# Minibinder swaps against a Pseudomonas DUF2513 protein

The target is a DUF2513 domain-containing protein from Pseudomonas.

Target sequence: MTTSNIKRFDELTGQILGVLYESFPVPRVLLLKDLISDGISFDERVGFDVPNENGEFLFACIDWLTESGYLRFQSKIQATGYSECVLTAKGLEVLKATPDSLSTESSLGEQLIDASKTGAKSLIGDLAGQALSIGVKFATNHLGLPG

Starting binder: SREERARREARELIEEMREFEEELGPIDYKVLFGVPDLSEVARVLLEPNAEEEFLRIIRRQFRRFVERHQ

A model of the two together, with the target as the first chain:
Amino acid sequence: MTTSNIKRFDELTGQILGVLYESFPVPRVLLLKDLISDGISFDERVGFDVPNENGEFLFACIDWLTESGYLRFQSKIQATGYSECVLTAKGLEVLKATPDSLSTESSLGEQLIDASKTGAKSLIGDLAGQALSIGVKFATNHLGLPG
Amino acid sequence: SREERARREARELIEEMREFEEELGPIDYKVLFGVPDLSEVARVLLEPNAEEEFLRIIRRQFRRFVERHQ
């Protein structure tokens, strides 16, 4: 059974936000090879590696997170990664939250870092989903939209 | 220092790319790296938070490109 795009997105989002929370406020590189294991393929027509479907999905995730206001970066290098990545104010605020459902003293960001150390992909995805839900609530509250 | 060595290696790679263009013709930086020109590659490689692995990957991509075009 193939993993759904939303599940793939949540897991990648959690990994990305976790590493940027750990490095905040110092900008850092996000390497494609560190986030997915099979994101590039050699293309004989051009003679070097190019992103495959998995790599393009990762790029779509990072681009969406950037456009949605969670992180910023300076440059995107094809088949390699993103330079000078750092959380925005929204990204930081969401990750500093301590959701009541977790009943912990740790923020979402701290929990993402811990989950990443153990490789708990399902937990990473769940934490990312909670972070994004908080981000949606910020937008809804600021726009006066019904919750 | 390790940081000084990495920056020296980055500058050497940038010069290799420049020399390639002088001798063999322009590099299509958009196709190879998804960036507009060599200045963007240089900025990425020499920024304060540059990672050595970023340099290694970019160097490998360029070397493969050169190998194909000889």

Every structure and outcome here is a computed prediction, not a lab measurement.

## Step 1: E47R+Q61N

The binder's loop residue Glu47 lies against the like-charged target Glu84, while Gln61 in helix 4 touches target Asp49 and hydrogen-bonds to its backbone. The pair is classed as affinity-reducing in the prediction, so the starting design remains the baseline. Arg47 forms a salt bridge with Glu84, but the shorter Asn61 leaves Asp49 for target Phe48. The lost hydrogen bond may outweigh the improved charge pairing.

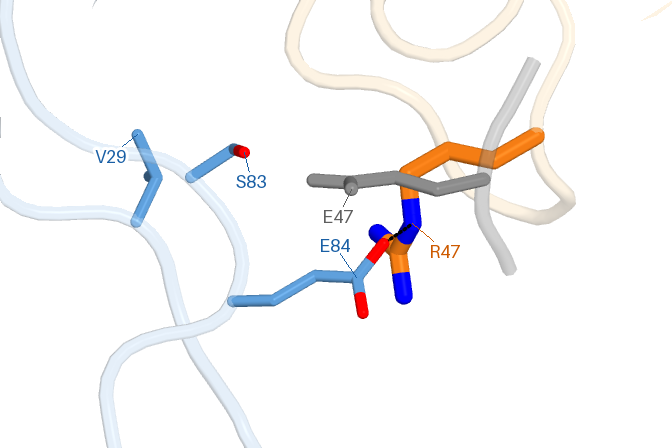
E47R beside target Val29, Ser83 and Glu84, with the old side chain gray, the new one orange and target residues blue. Dashes in these pictures mark polar contacts in a single prediction; the description keeps to bonds found in a majority of the models.

## Step 2: E51G+F54H

Loop residue Glu51 touches target Val29, and Phe54 in helix 4 rests on target Val29, Leu31, Thr80 and Gly81. Under these swaps, predicted affinity goes down, and the baseline stands. The binder cannot be placed reliably. Polar histidine may suit this largely nonpolar patch poorly, or glycine may loosen the loop.

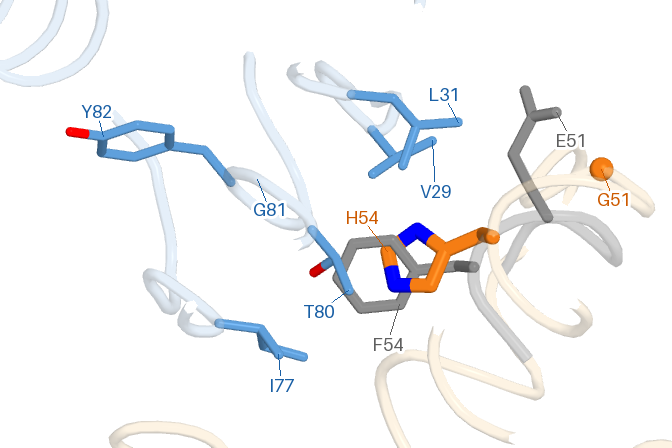
E51G+F54H near target Val29, Leu31, Thr80 and Gly81.

## Step 3: P48R+I57V

Loop residue Pro48 grazes target Glu84, and Ile57 in helix 4 leans on target Thr80. For this variant, the computed strength of binding stays about the same, and neither swap is kept. Arg48 finds no lasting partner, while Val57 still reaches Thr80, which suggests that a smaller nonpolar side chain can do this job.

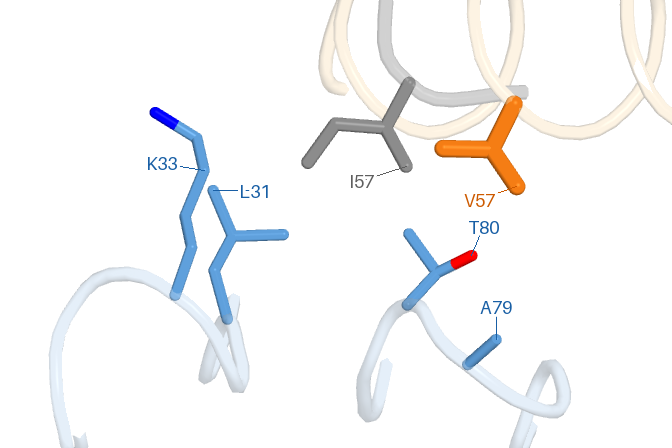
I57V near target Leu31, Lys33 and Thr80.

## Step 4: F65Y

Phe65 in helix 4 sits against target Phe48. With F65Y, the binder is predicted to hold the target more tightly, and the swap enters the baseline. Tyr65 keeps the ring contact, binder Val31 now meets Phe48 too, and binder Glu47 hydrogen-bonds to target Ser83. The added hydroxyl has no evident partner, so the gain may come from a small shift in seating.

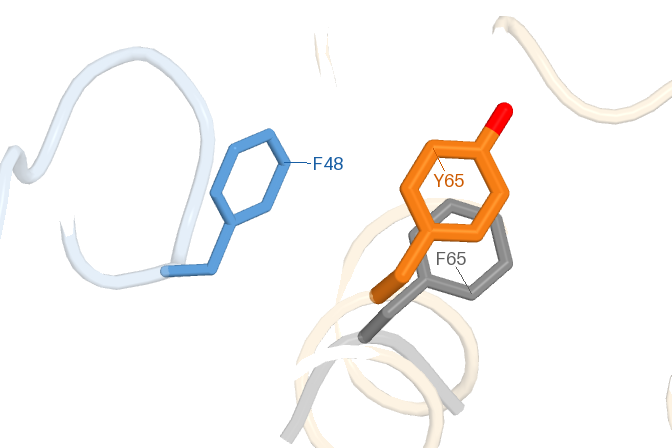
F65Y beside target Phe48.

## Step 5: R64G+R68K

In helix 4, Arg64 touches target Phe42 and Phe48 and forms a salt bridge with Asp49. Binder Arg68 lies along target Val46 and Gly47 and hydrogen-bonds to the Glu44 backbone. The prediction classes the pair as affinity-enhancing, and both swaps carry forward.

Lys68 preserves its predecessor's contacts, whereas Gly64 only brushes Val46 and Gly47. Target Phe48 gains binder Gln61 as a neighbor and loses Val31. Removing a bulky arginine might let the helix settle, though the contacts offer no clear explanation and neither swap is tested alone.

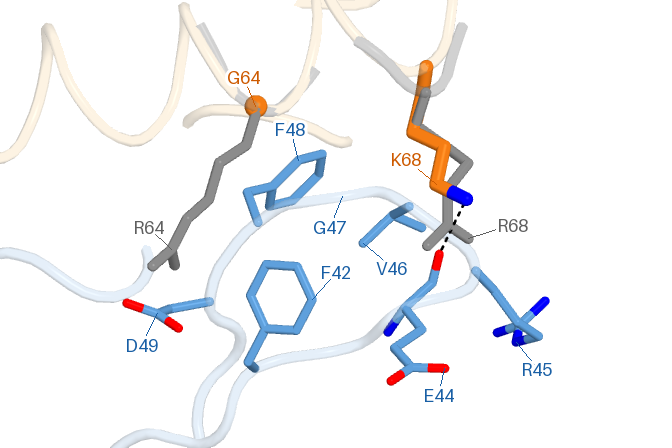
R64G+R68K alongside target Phe42 and the stretch from Glu44 to Asp49.

## Step 6: L32W+F54I

Leu32 in helix 2 touches target Phe48, while binder Phe54 covers target Val29, Leu31, Ile77, Thr80, Gly81 and Ser83. Under this pair, modelled affinity drops sharply, and both swaps are discarded. No dependable binding arrangement emerges. Tryptophan may crowd Phe48, or the branched isoleucine may fit its patch badly.

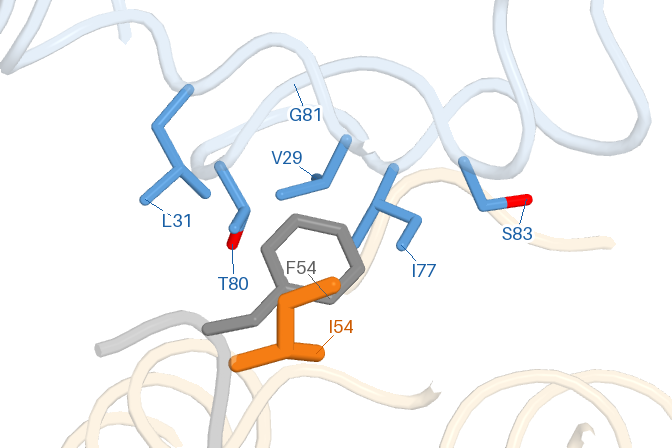
F54I among target Val29, Leu31, Ile77 and Thr80.

## Step 7: V44I+G64R

Val44 in helix 3 contacts target Ile77 and Ser83, and binder Gly64 skims target Val46 and Gly47. For this variant, the predicted strength of binding shrinks greatly, leaving the baseline unchanged. Ile44 meets target Ser75 and Ile77, and Arg64 recovers its aromatic neighbors and salt bridge. However, binder Glu40 loses Ser75 and binder Phe33 loses Ile77. The restored arginine may shift the binder, though either swap could be responsible.

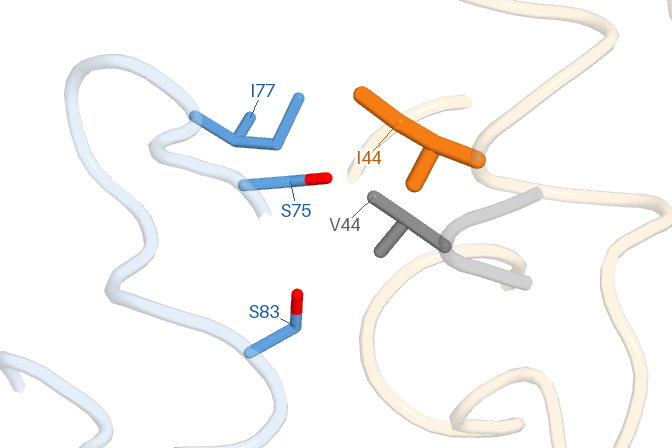
V44I beside target Ser75, Ile77 and Ser83.

## Step 8: E51L+Y65A

Binder Glu51 touches target Val29, and binder Tyr65 rests on target Phe48. With these swaps, the binder is expected to hold far more loosely, so neither is kept. Its position on the target becomes uncertain. Losing the ring against Phe48 is a plausible cause, although Leu51 may contribute.

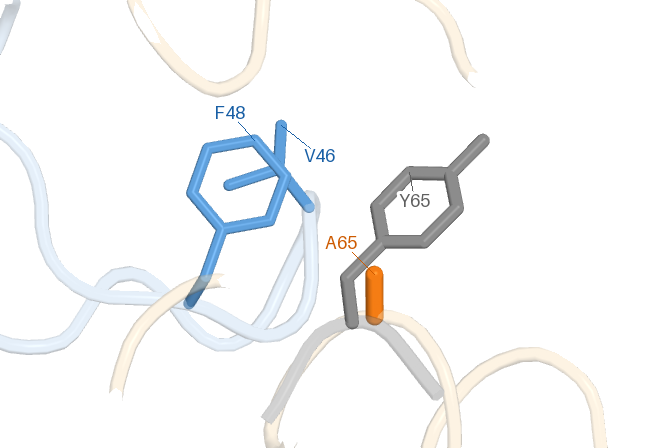
Y65A near target Val46 and Phe48.

## Step 9: I57N+Q61R

Binder Ile57 contacts target Thr80, while binder Gln61 touches target Phe48 and Asp49 and bonds to the latter's backbone. The pair is predicted to be strongly affinity-reducing and is dropped. Asn57 stays on Thr80, and Arg61 keeps the backbone bond while reaching target Gln78. Binder Val31 loses its hydrogen bond to Gln78, and binder Phe33 leaves target Ile77. The long arginine may displace helix 2, and a polar residue at 57 may add to the cost.

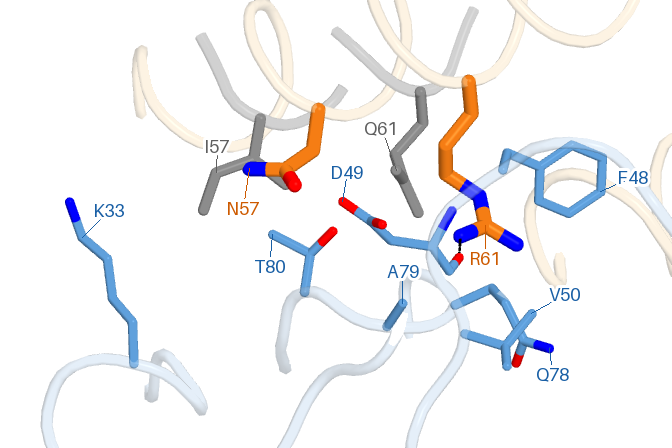
I57N+Q61R near target Phe48, Asp49, Gln78 and Thr80.

## Step 10: N49P+F54L

The binder's loop residue Asn49 hydrogen-bonds to the backbone of target Pro27, and binder Phe54 spreads over the patch around target Val29, Leu31 and Thr80. Under these swaps, computed affinity goes up, and both join the baseline. Pro49 makes no persistent contact, and Leu54 only grazes the patch. With contacts lost, the interface does not explain the gain. Proline may stiffen the loop, or leucine may fit with less strain.

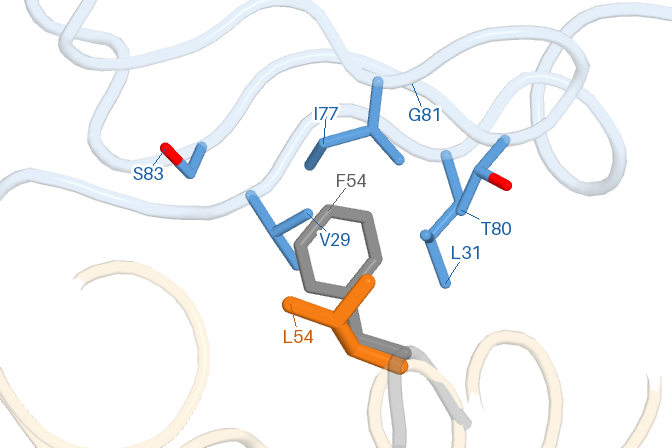
F54L among target Val29, Leu31, Ile77 and Thr80.

## Step 11: L54F

Binder Leu54, lightly touching target Val29, Leu31 and Thr80, reverts to phenylalanine while Pro49 stays. For this variant, the expected strength of binding shrinks, so leucine is retained. The ring sits more fully on those residues and reaches target Gly81 and Ser83. This single swap shows that leucine is preferred in this baseline despite touching less, perhaps because the rigid ring is harder to accommodate.

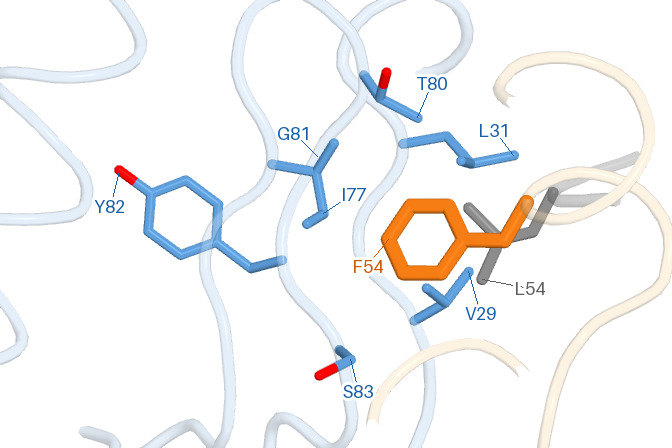
L54F near target Val29, Leu31, Thr80, Gly81 and Ser83.

## Step 12: K68L

Binder Lys68 hydrogen-bonds to the backbone of target Glu44 and lies along Val46 and Gly47. With K68L, the binder is predicted to bind more loosely, and lysine stays. Leu68 touches only Val46. Its side chain cannot donate a hydrogen bond, which probably accounts for the loss.

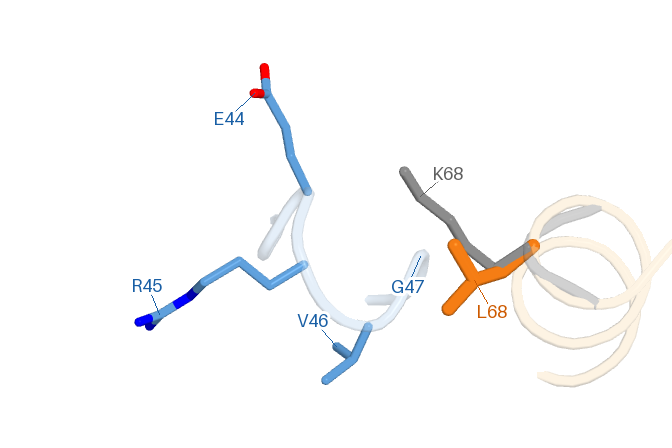
K68L beside target Glu44, Arg45, Val46 and Gly47.

## Step 13: L54Y

Tyrosine replaces binder Leu54, which skims target Val29, Leu31 and Thr80. The computed classification is affinity-reducing, and the baseline holds. Tyr54 covers these residues and extends to target Ile77, Gly81 and Ser83, while binder Glu53 ends up near the like-charged target Asp34. As with phenylalanine, a large ring may force a less favorable seating.

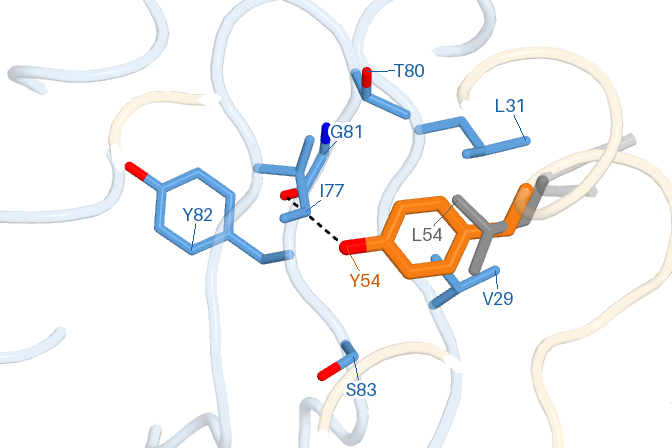
L54Y among target Val29, Leu31, Ile77, Thr80 and Ser83.

## Step 14: E53K+Q61N

Glu53 in helix 4 touches target Leu31 and forms a salt bridge with target Lys33. Binder Gln61 contacts target Phe48 and Asp49. Under this pair, predicted affinity falls steeply, and neither swap is adopted. Lys53 pairs with target Asp34 instead, and Asn61 keeps the bond to the Asp49 backbone but no longer nestles against that residue. Positive charge near Lys33 and the shorter reach at 61 could both hurt.

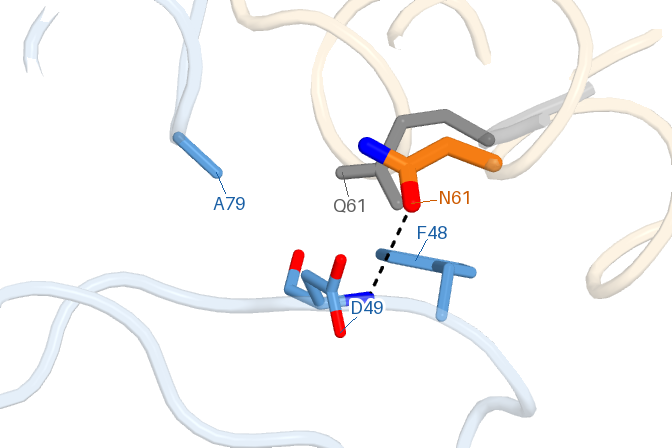
Q61N near target Phe48, Asp49 and Ala79.

## Step 15: F33M+K68E

Phe33 in helix 2 touches target Ile77 and shares a backbone hydrogen bond with target Gln78. Binder Lys68 bonds to the backbone of target Glu44. For this variant, the modelled strength of binding shrinks drastically, and the baseline stays. The complex is too uncertain to read contacts from. Glutamate cannot replace lysine as a hydrogen-bond donor and may be repelled by Glu44, while losing the ring at 33 could also matter.

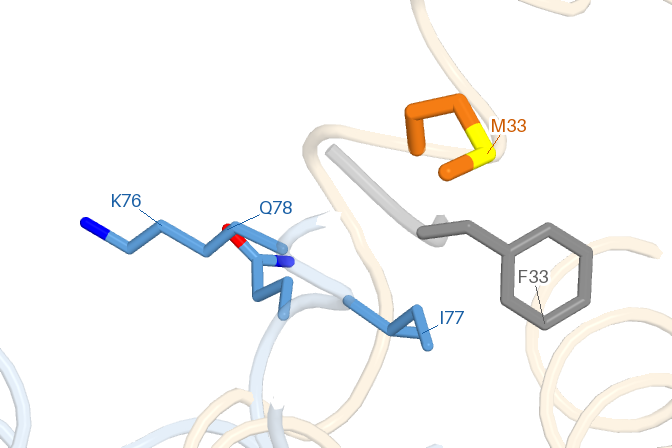
F33M, laid onto the earlier design's pose, beside target Lys76, Ile77 and Gln78.

## Step 16: I57S

Binder Ile57 leans on target Thr80. With I57S, the binder is expected to hold more loosely, so isoleucine remains. Ser57 keeps the contact and adds a hydrogen bond to Thr80. Together with the valine and asparagine variants, this suggests that nonpolar bulk is worth more here than a polar bond.

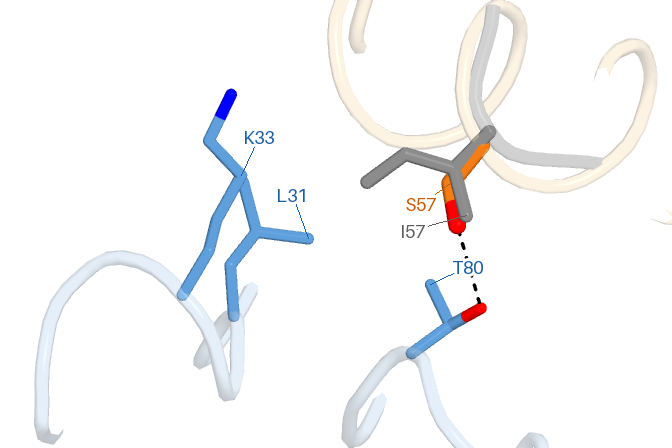
I57S near target Leu31, Lys33 and Thr80.

## Step 17: A42V+V44I

In helix 3, Ala42 has no regular contact with the target, and Val44 touches target Ile77. The pair is classed as affinity-enhancing in the prediction and enters the baseline. Val42 also stays off the target, while Ile44 spans target Ser75 and Ile77. Binder Ile57 gains target Leu31, and binder Phe33 loses Ile77.

Isoleucine may fill the space better, or Val42 may adjust the binder's own packing. V44I is also part of the large loss in step 7, so its partner swap or the surrounding sequence appears to matter.

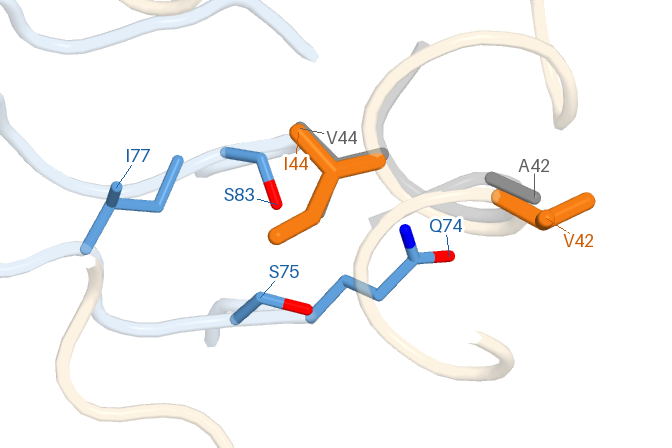
A42V+V44I with target Gln74, Ser75, Ile77 and Ser83.

## Step 18: V31F+I44A

Val31 in helix 2 hydrogen-bonds through its backbone to target Gln78, and binder Ile44 rests on target Ser75 and Ile77. Under these swaps, computed affinity goes down, and both are set aside. Phe31 keeps the bond and adds contact with target Val46 and Phe48, but Ala44 reaches only Ile77. The lost bulk at 44 may outweigh whatever the new ring offers.

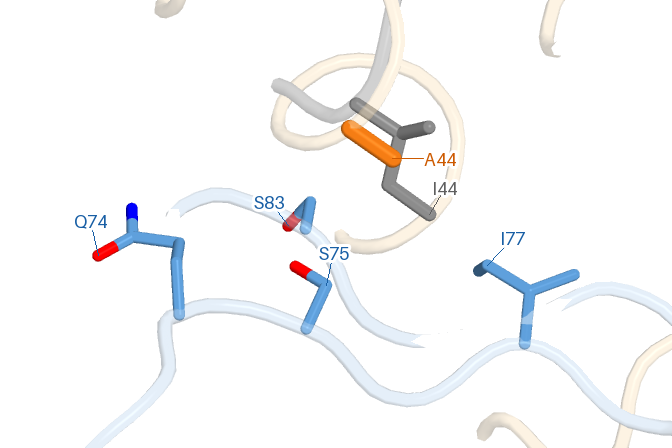
I44A beside target Ser75, Ile77 and Ser83.

## Step 19: R43E

Arg43 in helix 3 lies against target Gln74. For this variant, the predicted strength of binding persists at about the same level, and the baseline keeps arginine. Glu43 only brushes Gln74. Tolerance of a charge reversal suggests that this contact contributes little.

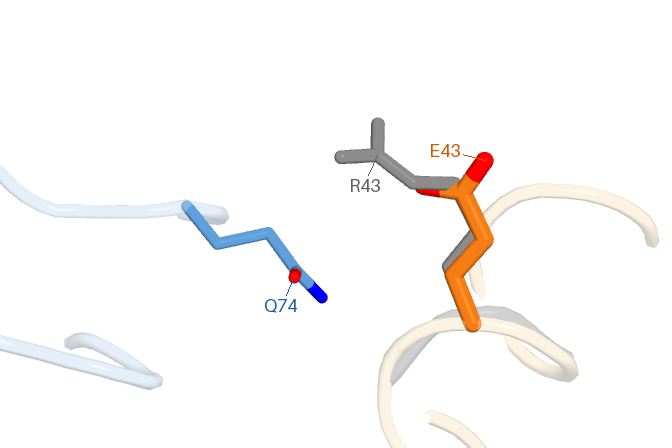
R43E beside target Gln74.

## The resulting design: A42V+V44I+N49P+F54L+R64G+F65Y+R68K

The best design is the baseline from step 17. It is predicted to bind far better than the start, and its interface is modelled with confidence.

Final sequence: SREERARREARELIEEMREFEEELGPIDYKVLFGVPDLSEVVRILLEPPAEEELLRIIRRQFRGYVEKHQ

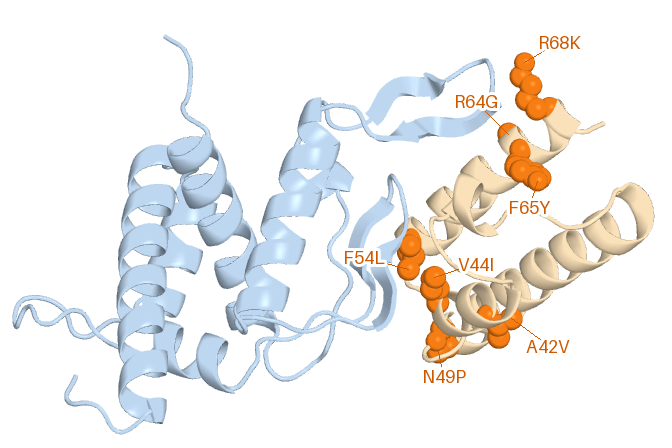
The whole final complex, with the target pale blue, the binder pale orange and side chains that differ from the start as orange spheres.

## What this target wants from a binder

The predictions favor surrounding target Phe48 with binder Leu32, Gln61 and Tyr65, with tyrosine preferred over phenylalanine at 65. Gln61 also bonds to the backbone of target Asp49, and binder position 68 does well with a long donor such as lysine for the backbone of target Glu44.

Medium-sized aliphatic side chains are favored elsewhere: Ile44 on target Ser75 and Ile77, Ile57 on target Leu31 and Thr80, and leucine at binder position 54. The backbone of binder residues 31 and 33 holds target Gln78, and binder Glu40 hydrogen-bonds to target Ser75. Binder Glu53 and Arg60 pair with target Lys33 and Asp49, respectively. Val42, Ile44, Pro49 and Gly64 all enter the binder in paired swaps, so their individual worth is unresolved.

Single swaps argue against an aromatic ring at 54, serine at 57 and leucine at 68. Paired swaps suggest, less firmly, avoiding a change of length at 61, loss of the ring at 65 and charge reversal at 53 or 68. In these predictions, an added contact or salt bridge does not by itself signal tighter binding.